A minibinder for a winged helix DNA-binding protein

The target was a winged helix DNA-binding protein from Chromatiales, possibly just one domain of it: MPLQMAVAFMLIVNYEGLTMKELCERLGISQSSTSRNVAALSKYHRLNRPGLDLVRATEDPMERRRKLVHLTSKGRRVAESLKALLEA

The starting design was a helical minibinder of 77 residues: MSEIEMFKRYYRAGKKSKSKMFKKIGVAGLLRAYVIKKELSEEAKKRYRELAKALDEAKSDEEIEKIAEKAEEYVNE

Predicted complex (target, then binder):
Amino acid sequence: MPLQMAVAFMLIVNYEGLTMKELCERLGISQSSTSRNVAALSKYHRLNRPGLDLVRATEDPMERRRKLVHLTSKGRRVAESLKALLEA
Amino acid sequence: MSEIEMFKRYYRAGKKSKSKMFKKIGVAGLLRAYVIKKELSEEAKKRYRELAKALDEAKSDEEIEKIAEKAEEYVNE
Repeated sequence: MPLQMAVAFMLIVNYEGLTMKELCERLGISQSSTSRNVAALSKYHRLNRPGLDLVRATEDPMERRRKLVHLTSKGRRVAESLKALLEA
Repeated sequence: MSEIEMFKRYYRAGKKSKSKMFKKIGVAGLLRAYVIKKELSEEAKKRYRELAKALDEAKSDEEIEKIAEKAEEYVNE
């Protein structure tokens, strides 16, 4: 897992439901780089290339240009494992 | 809690884990905290990019730990 993907994942865990724009702002990198990192964390990276399946970007039904980022079931299990270590 | 402290907590959690993935997540957190602490200065970003590349290429616990040690040095300067 590349560093920028790891940072993006930690932010998504901490701020579940962020827009792609808000994630981009917190990462401090370009929108294209943010989108690439989110794609690598999702089920399909690009053109059916597999990703980690930890997050999912969904379009707002009322505003298709706006995307929200959520954890998948696998992403929640990974996040809970990390949180357990923080709590121990 | 600040983002710096959040990232440092992930670092402490990753150090406790036997998972290379969690260890790398933790070290990535420490590096991110460093850059934020240095207010995104060009020197900090250069060091960040160099260690990020090394972390991406690291395959053993030993390699990850060496990068973690360097990151700790930078944070404590």

The site was largely nonpolar, built from target residues M1 to Y15, R26 and L27, and the helical stretch from V78 to L86. The binder's first two helices covered most of it, while its third reached target P2 and L3. Every structure and binding effect described here was computed, and none was measured. Each candidate was made from the best design so far, the incumbent, and compared with it. Swaps always refer to binder residues.

1. The first candidate combined Y10->D and D56->A, and predicted affinity decreased sharply. Y10 had rested on target M10 and L82, while D56 had touched target P2 and hydrogen-bonded to the backbone of L3. No reliable pose emerged. Putting a charge on a greasy patch and removing a hydrogen bond could each have been costly.

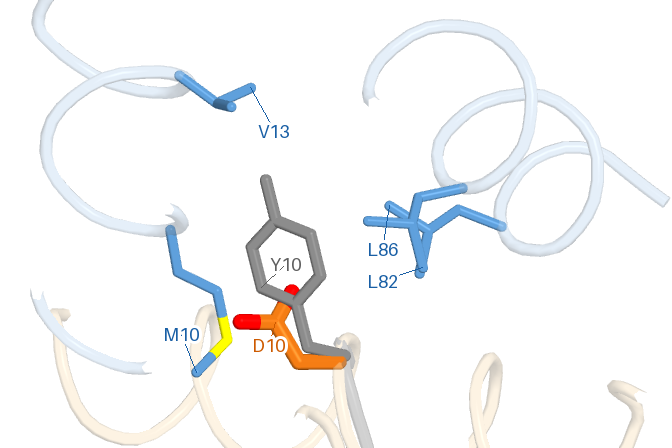
Y10->D laid onto the earlier pose near target M10, V13, L82 and L86, with the old side chain gray, the new one orange and target residues blue. Here and below, any dashes link polar atoms that lie close in one sampled model; a bond that most other predictions lack is treated as absent in the text.

2. Together, I25->F and R32->I ranked far lower. I25 had nestled among target M1, M10 and L82, and R32 had lain against target V7 while hydrogen-bonding to the backbone of R26 and L27. The complex could not be modelled with confidence. A ring may have crowded the first spot, and an isoleucine side chain cannot donate hydrogen bonds at the second.

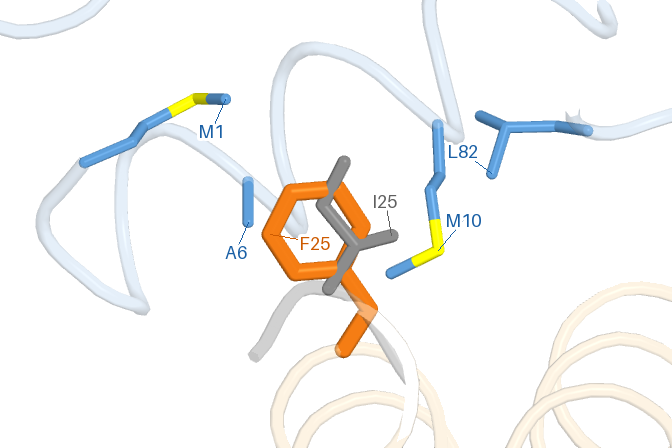
I25->F among target M1, A6, M10 and L82.

3. The pair R9->M and K16->R was computed to be strongly unfavorable. R9 had leaned on target L86, and K16 on target L85, with a hydrogen bond to its backbone. Although lysine to arginine preserves the charge, the pose became uncertain, and neither swap could be singled out.

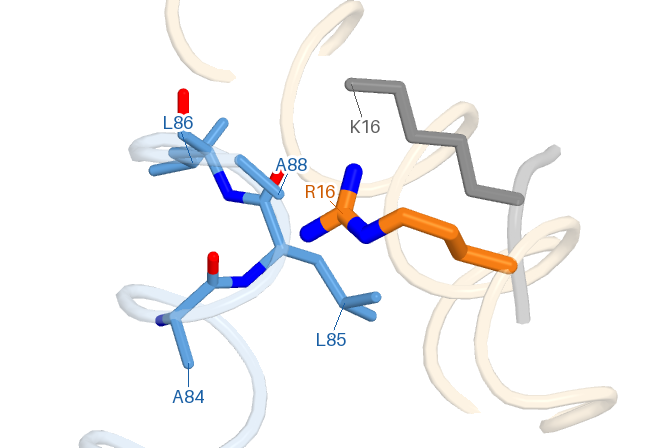
K16->R laid onto the earlier pose beside target A84, L85, L86 and A88.

4. With M21->T alone, predicted affinity fell steeply. The methionine had reached target V78, and the candidate had no dependable pose. Threonine, short and partly polar, perhaps could not span that distance.

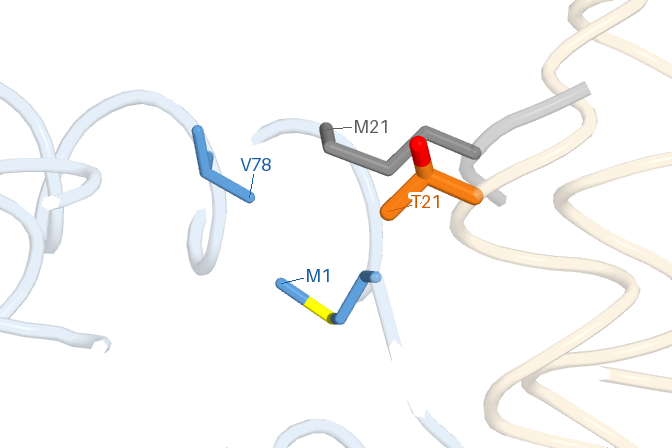
M21->T laid onto the earlier pose near target M1 and V78.

5. M21->A, at the same position, was predicted to be highly deleterious. Again the binder could not be placed reliably. Alanine is nonpolar and suits helices, so the likeliest common cause was the loss of methionine's reach toward target V78.

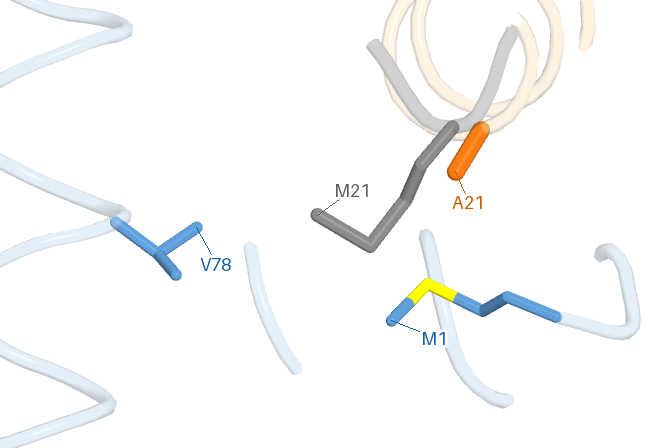
M21->A laid onto the earlier pose near target M1 and V78.

6. A candidate carrying K24->D and A52->K ranked much lower. K24 had only grazed target M1, whereas A52 had sat against target L3. No convincing pose remained. A long, charged lysine may have fitted poorly against that leucine, though the charge reversal at 24 could also have contributed.

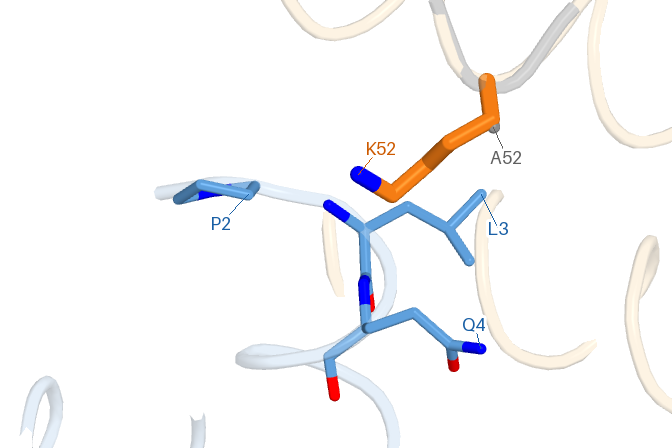
A52->K laid onto the earlier pose beside target P2, L3 and Q4.

7. F22->E was computed to be favorable, and this candidate became the incumbent. The phenylalanine, in the second helix, had covered target V78, S81, L82 and L85. Glutamate kept the contact with L82 and formed a hydrogen bond to S81. Elsewhere, binder A13 gained target L82 and binder I25 gained target F9, while binder D56 lost its backbone hydrogen bond. A polar partner for the serine, and perhaps a slight reseating of the helices, seemed to outweigh the lost ring.

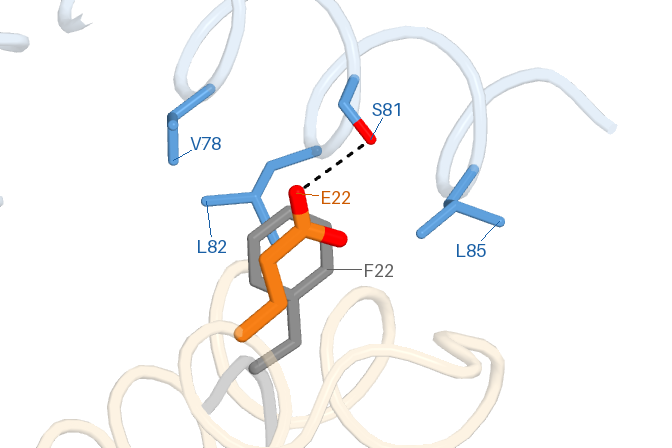
F22->E facing target V78, S81, L82 and L85.

8. Next came R9->F, with a large decrease in predicted affinity. The ring kept arginine's contact with target L86 and added K83. Binder M6, K16 and R32 also picked up packing, against target M10, L86 and L27 respectively. The contacts did not explain this result: touching more of the target was no guarantee of a better design.

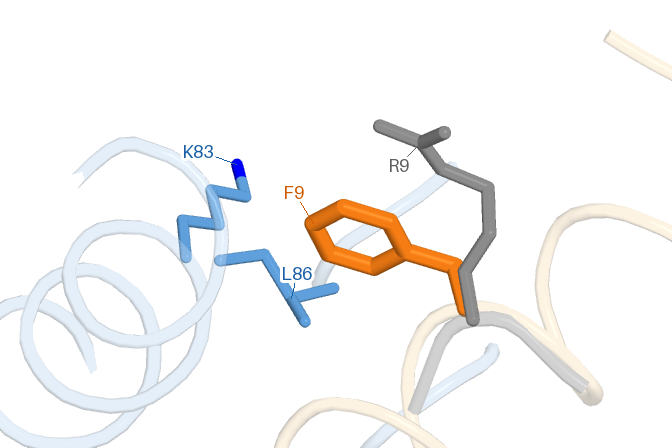
R9->F beside target K83 and L86.

9. K16->V with D56->I was predicted to be severely deleterious, and left the pose unresolved. Valine could not supply lysine's hydrogen bond to the backbone of target L85, and isoleucine replaced the aspartate lying against target P2. Both newcomers are branched close to the backbone and might also have sat less comfortably in their helices.

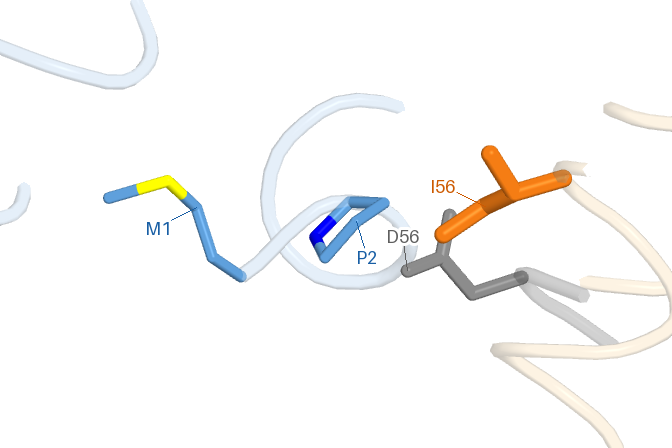
D56->I near target M1 and P2.

10. Y10->F and E39->K together ranked higher and gave a new incumbent. Phenylalanine retained tyrosine's contacts with target M10 and L82 and added V13. Position 39, in a loop, had no lasting contact with the target before or after. Shedding a hydroxyl in nonpolar surroundings was the plausible explanation, but neither swap was tried alone.

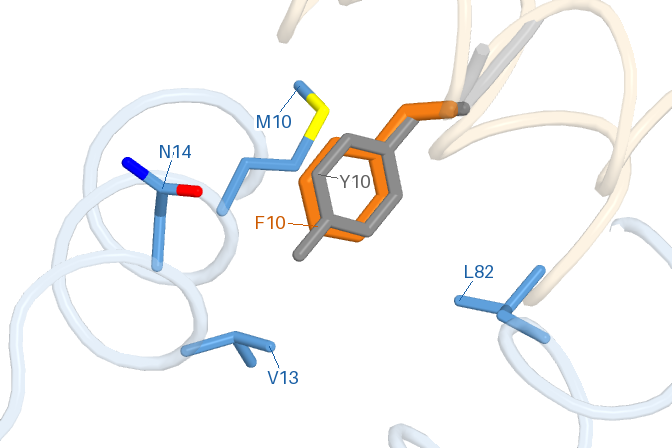
Y10->F among target M10, V13, N14 and L82.

11. The single swap S17->D was computed to be very unfavorable. The serine, in the loop after the first helix, had just brushed target L85, yet its replacement left no trustworthy pose. So slight a contact explained little; the charge may have been unwelcome near the leucine, or the loop may have been disturbed.

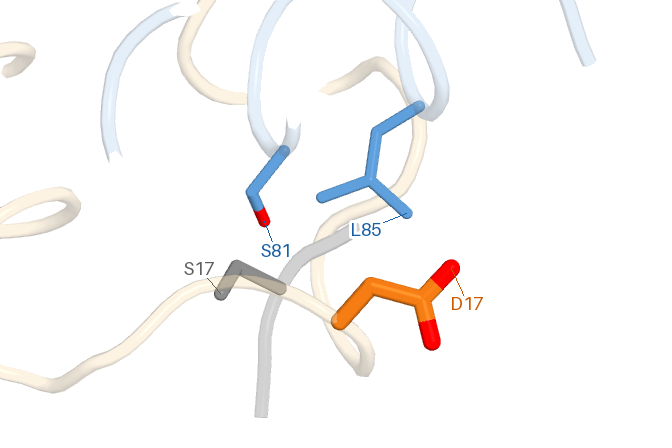
S17->D laid onto the earlier pose near target S81 and L85.

12. After F10->M, predicted affinity dropped greatly. The ring had bridged target M10, V13 and L82, and with methionine the binder's placement became uncertain. Since tyrosine and phenylalanine had both held a pose, this patch seemed to need a broad, rigid ring, beyond simple hydrophobicity.

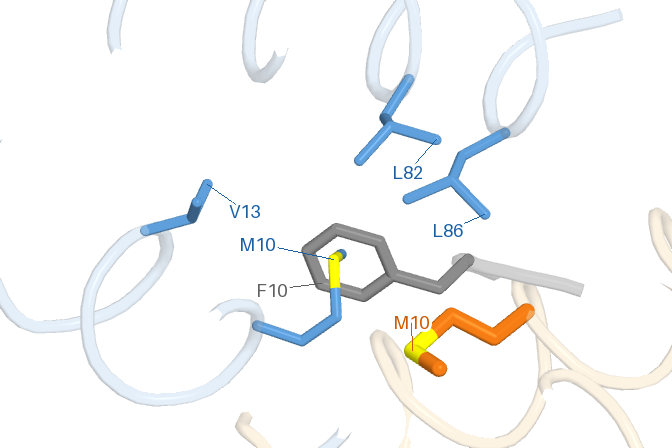
F10->M among target M10, V13, L82 and L86.

13. L31->A was predicted to be beneficial, and the candidate took over as incumbent. Leucine had pressed against target L3, which alanine scarcely reached. However, binder L55 now met L3, and binder I25 made contact with target L82. Trimming the side chain may have let target L3 settle more closely between the binder's second and third helices.

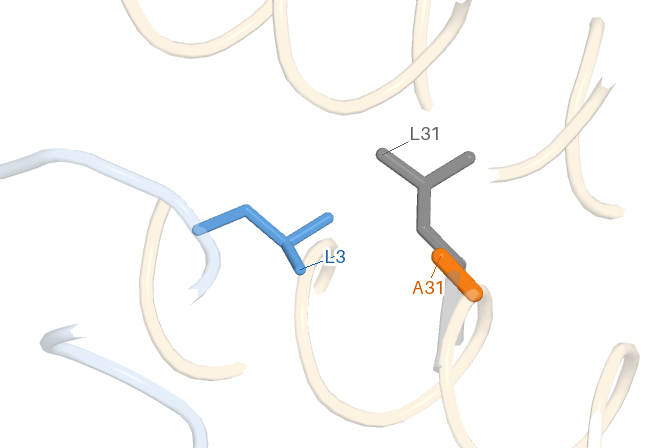
L31->A beside target L3.

14. K24->Q was predicted to be neutral, so the incumbent stayed. Where lysine had hardly touched target M1, glutamine lay against it and hydrogen-bonded to its backbone. A bond at an exposed chain end may gain little over bonding to water.

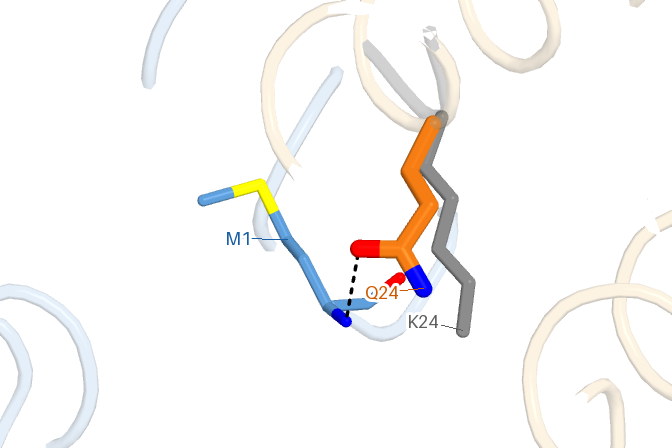
K24->Q beside target M1.

15. Combining G29->L and R32->W was computed to be strongly unfavorable, with no well-defined pose. G29 had lightly touched target M10, so leucine may have lacked room. Tryptophan probably could not reproduce arginine's hydrogen bonds to the backbone of target R26 and L27. As in candidate 2, a second swap obscured the cost of replacing R32.

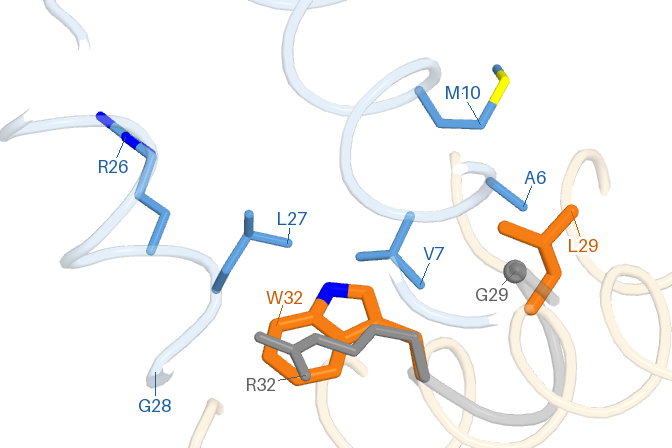
R32->W and G29->L near target A6, V7, M10, R26, L27 and G28.

16. K20->L left predicted affinity essentially unchanged, and was not kept. Neither side chain at this position in the second helix engaged the target consistently, so the added hydrophobic surface presumably had nothing to cover.

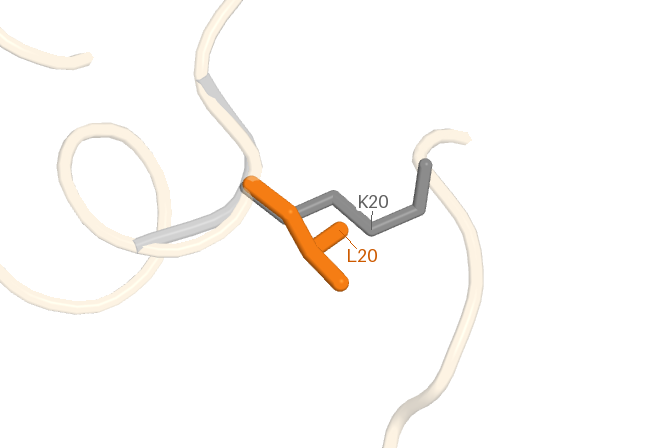
K20->L, with no target residue close enough to be drawn.

17. With K38->R, the candidate ranked about level with the incumbent, which stayed. This swap, late in the second helix, preserved the charge, and neither residue made a stable contact with the target.

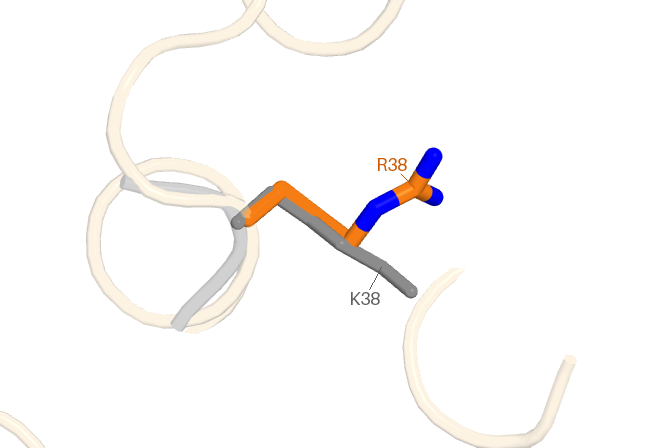
K38->R, with no target residue near enough to show.

18. D61->A was predicted to be neutral and was not adopted. The position lay in the fourth helix, without sustained target contact in either form, so its charge apparently mattered little.

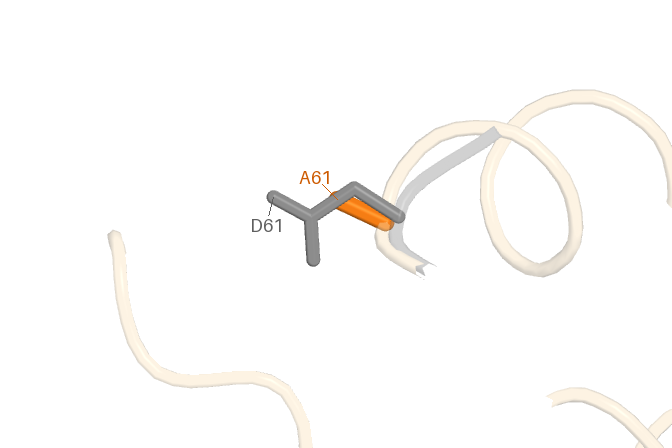
D61->A, with no target residue within drawing range.

The best design overall was candidate 13, carrying Y10->F, F22->E, L31->A and E39->K. It ranked far higher than the starting design, and its interface was modelled with confidence: MSEIEMFKRFYRAGKKSKSKMEKKIGVAGLARAYVIKKKLSEEAKKRYRELAKALDEAKSDEEIEKIAEKAEEYVNE

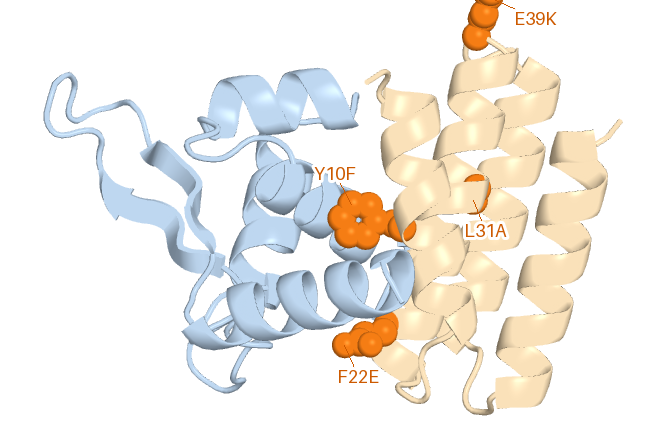
The whole final complex, with the target pale blue, the binder pale orange and the side chains that differ from the start as orange spheres.

The predictions favored a nonpolar center, with binder F7, F10 and I25 gathered around target M10. Position 10 did best with an aromatic ring, and position 21 with a long nonpolar side chain reaching target V78. Around target L3, they favored a small residue at binder position 31, alongside A28, Y48, A52 and L55.

At the rim, the predictions favored glutamate at 22, paired with target S81. The best design also kept a salt bridge from binder E3 to target R26, and backbone hydrogen bonds from binder K16 to target L85 and from binder R32 to target R26 and L27. Those three residues were never swapped alone, so their individual worth remained uncertain.

The clearest things to avoid, by these predictions, were shortening M21, methionine at 10, phenylalanine at 9 and aspartate at 17. Bulk at 25, 29 or 52 and replacement of D56 were also suspect, though tested only in pairs. Single swaps away from the interface, and an extra hydrogen bond to target M1, offered no clear predicted gain.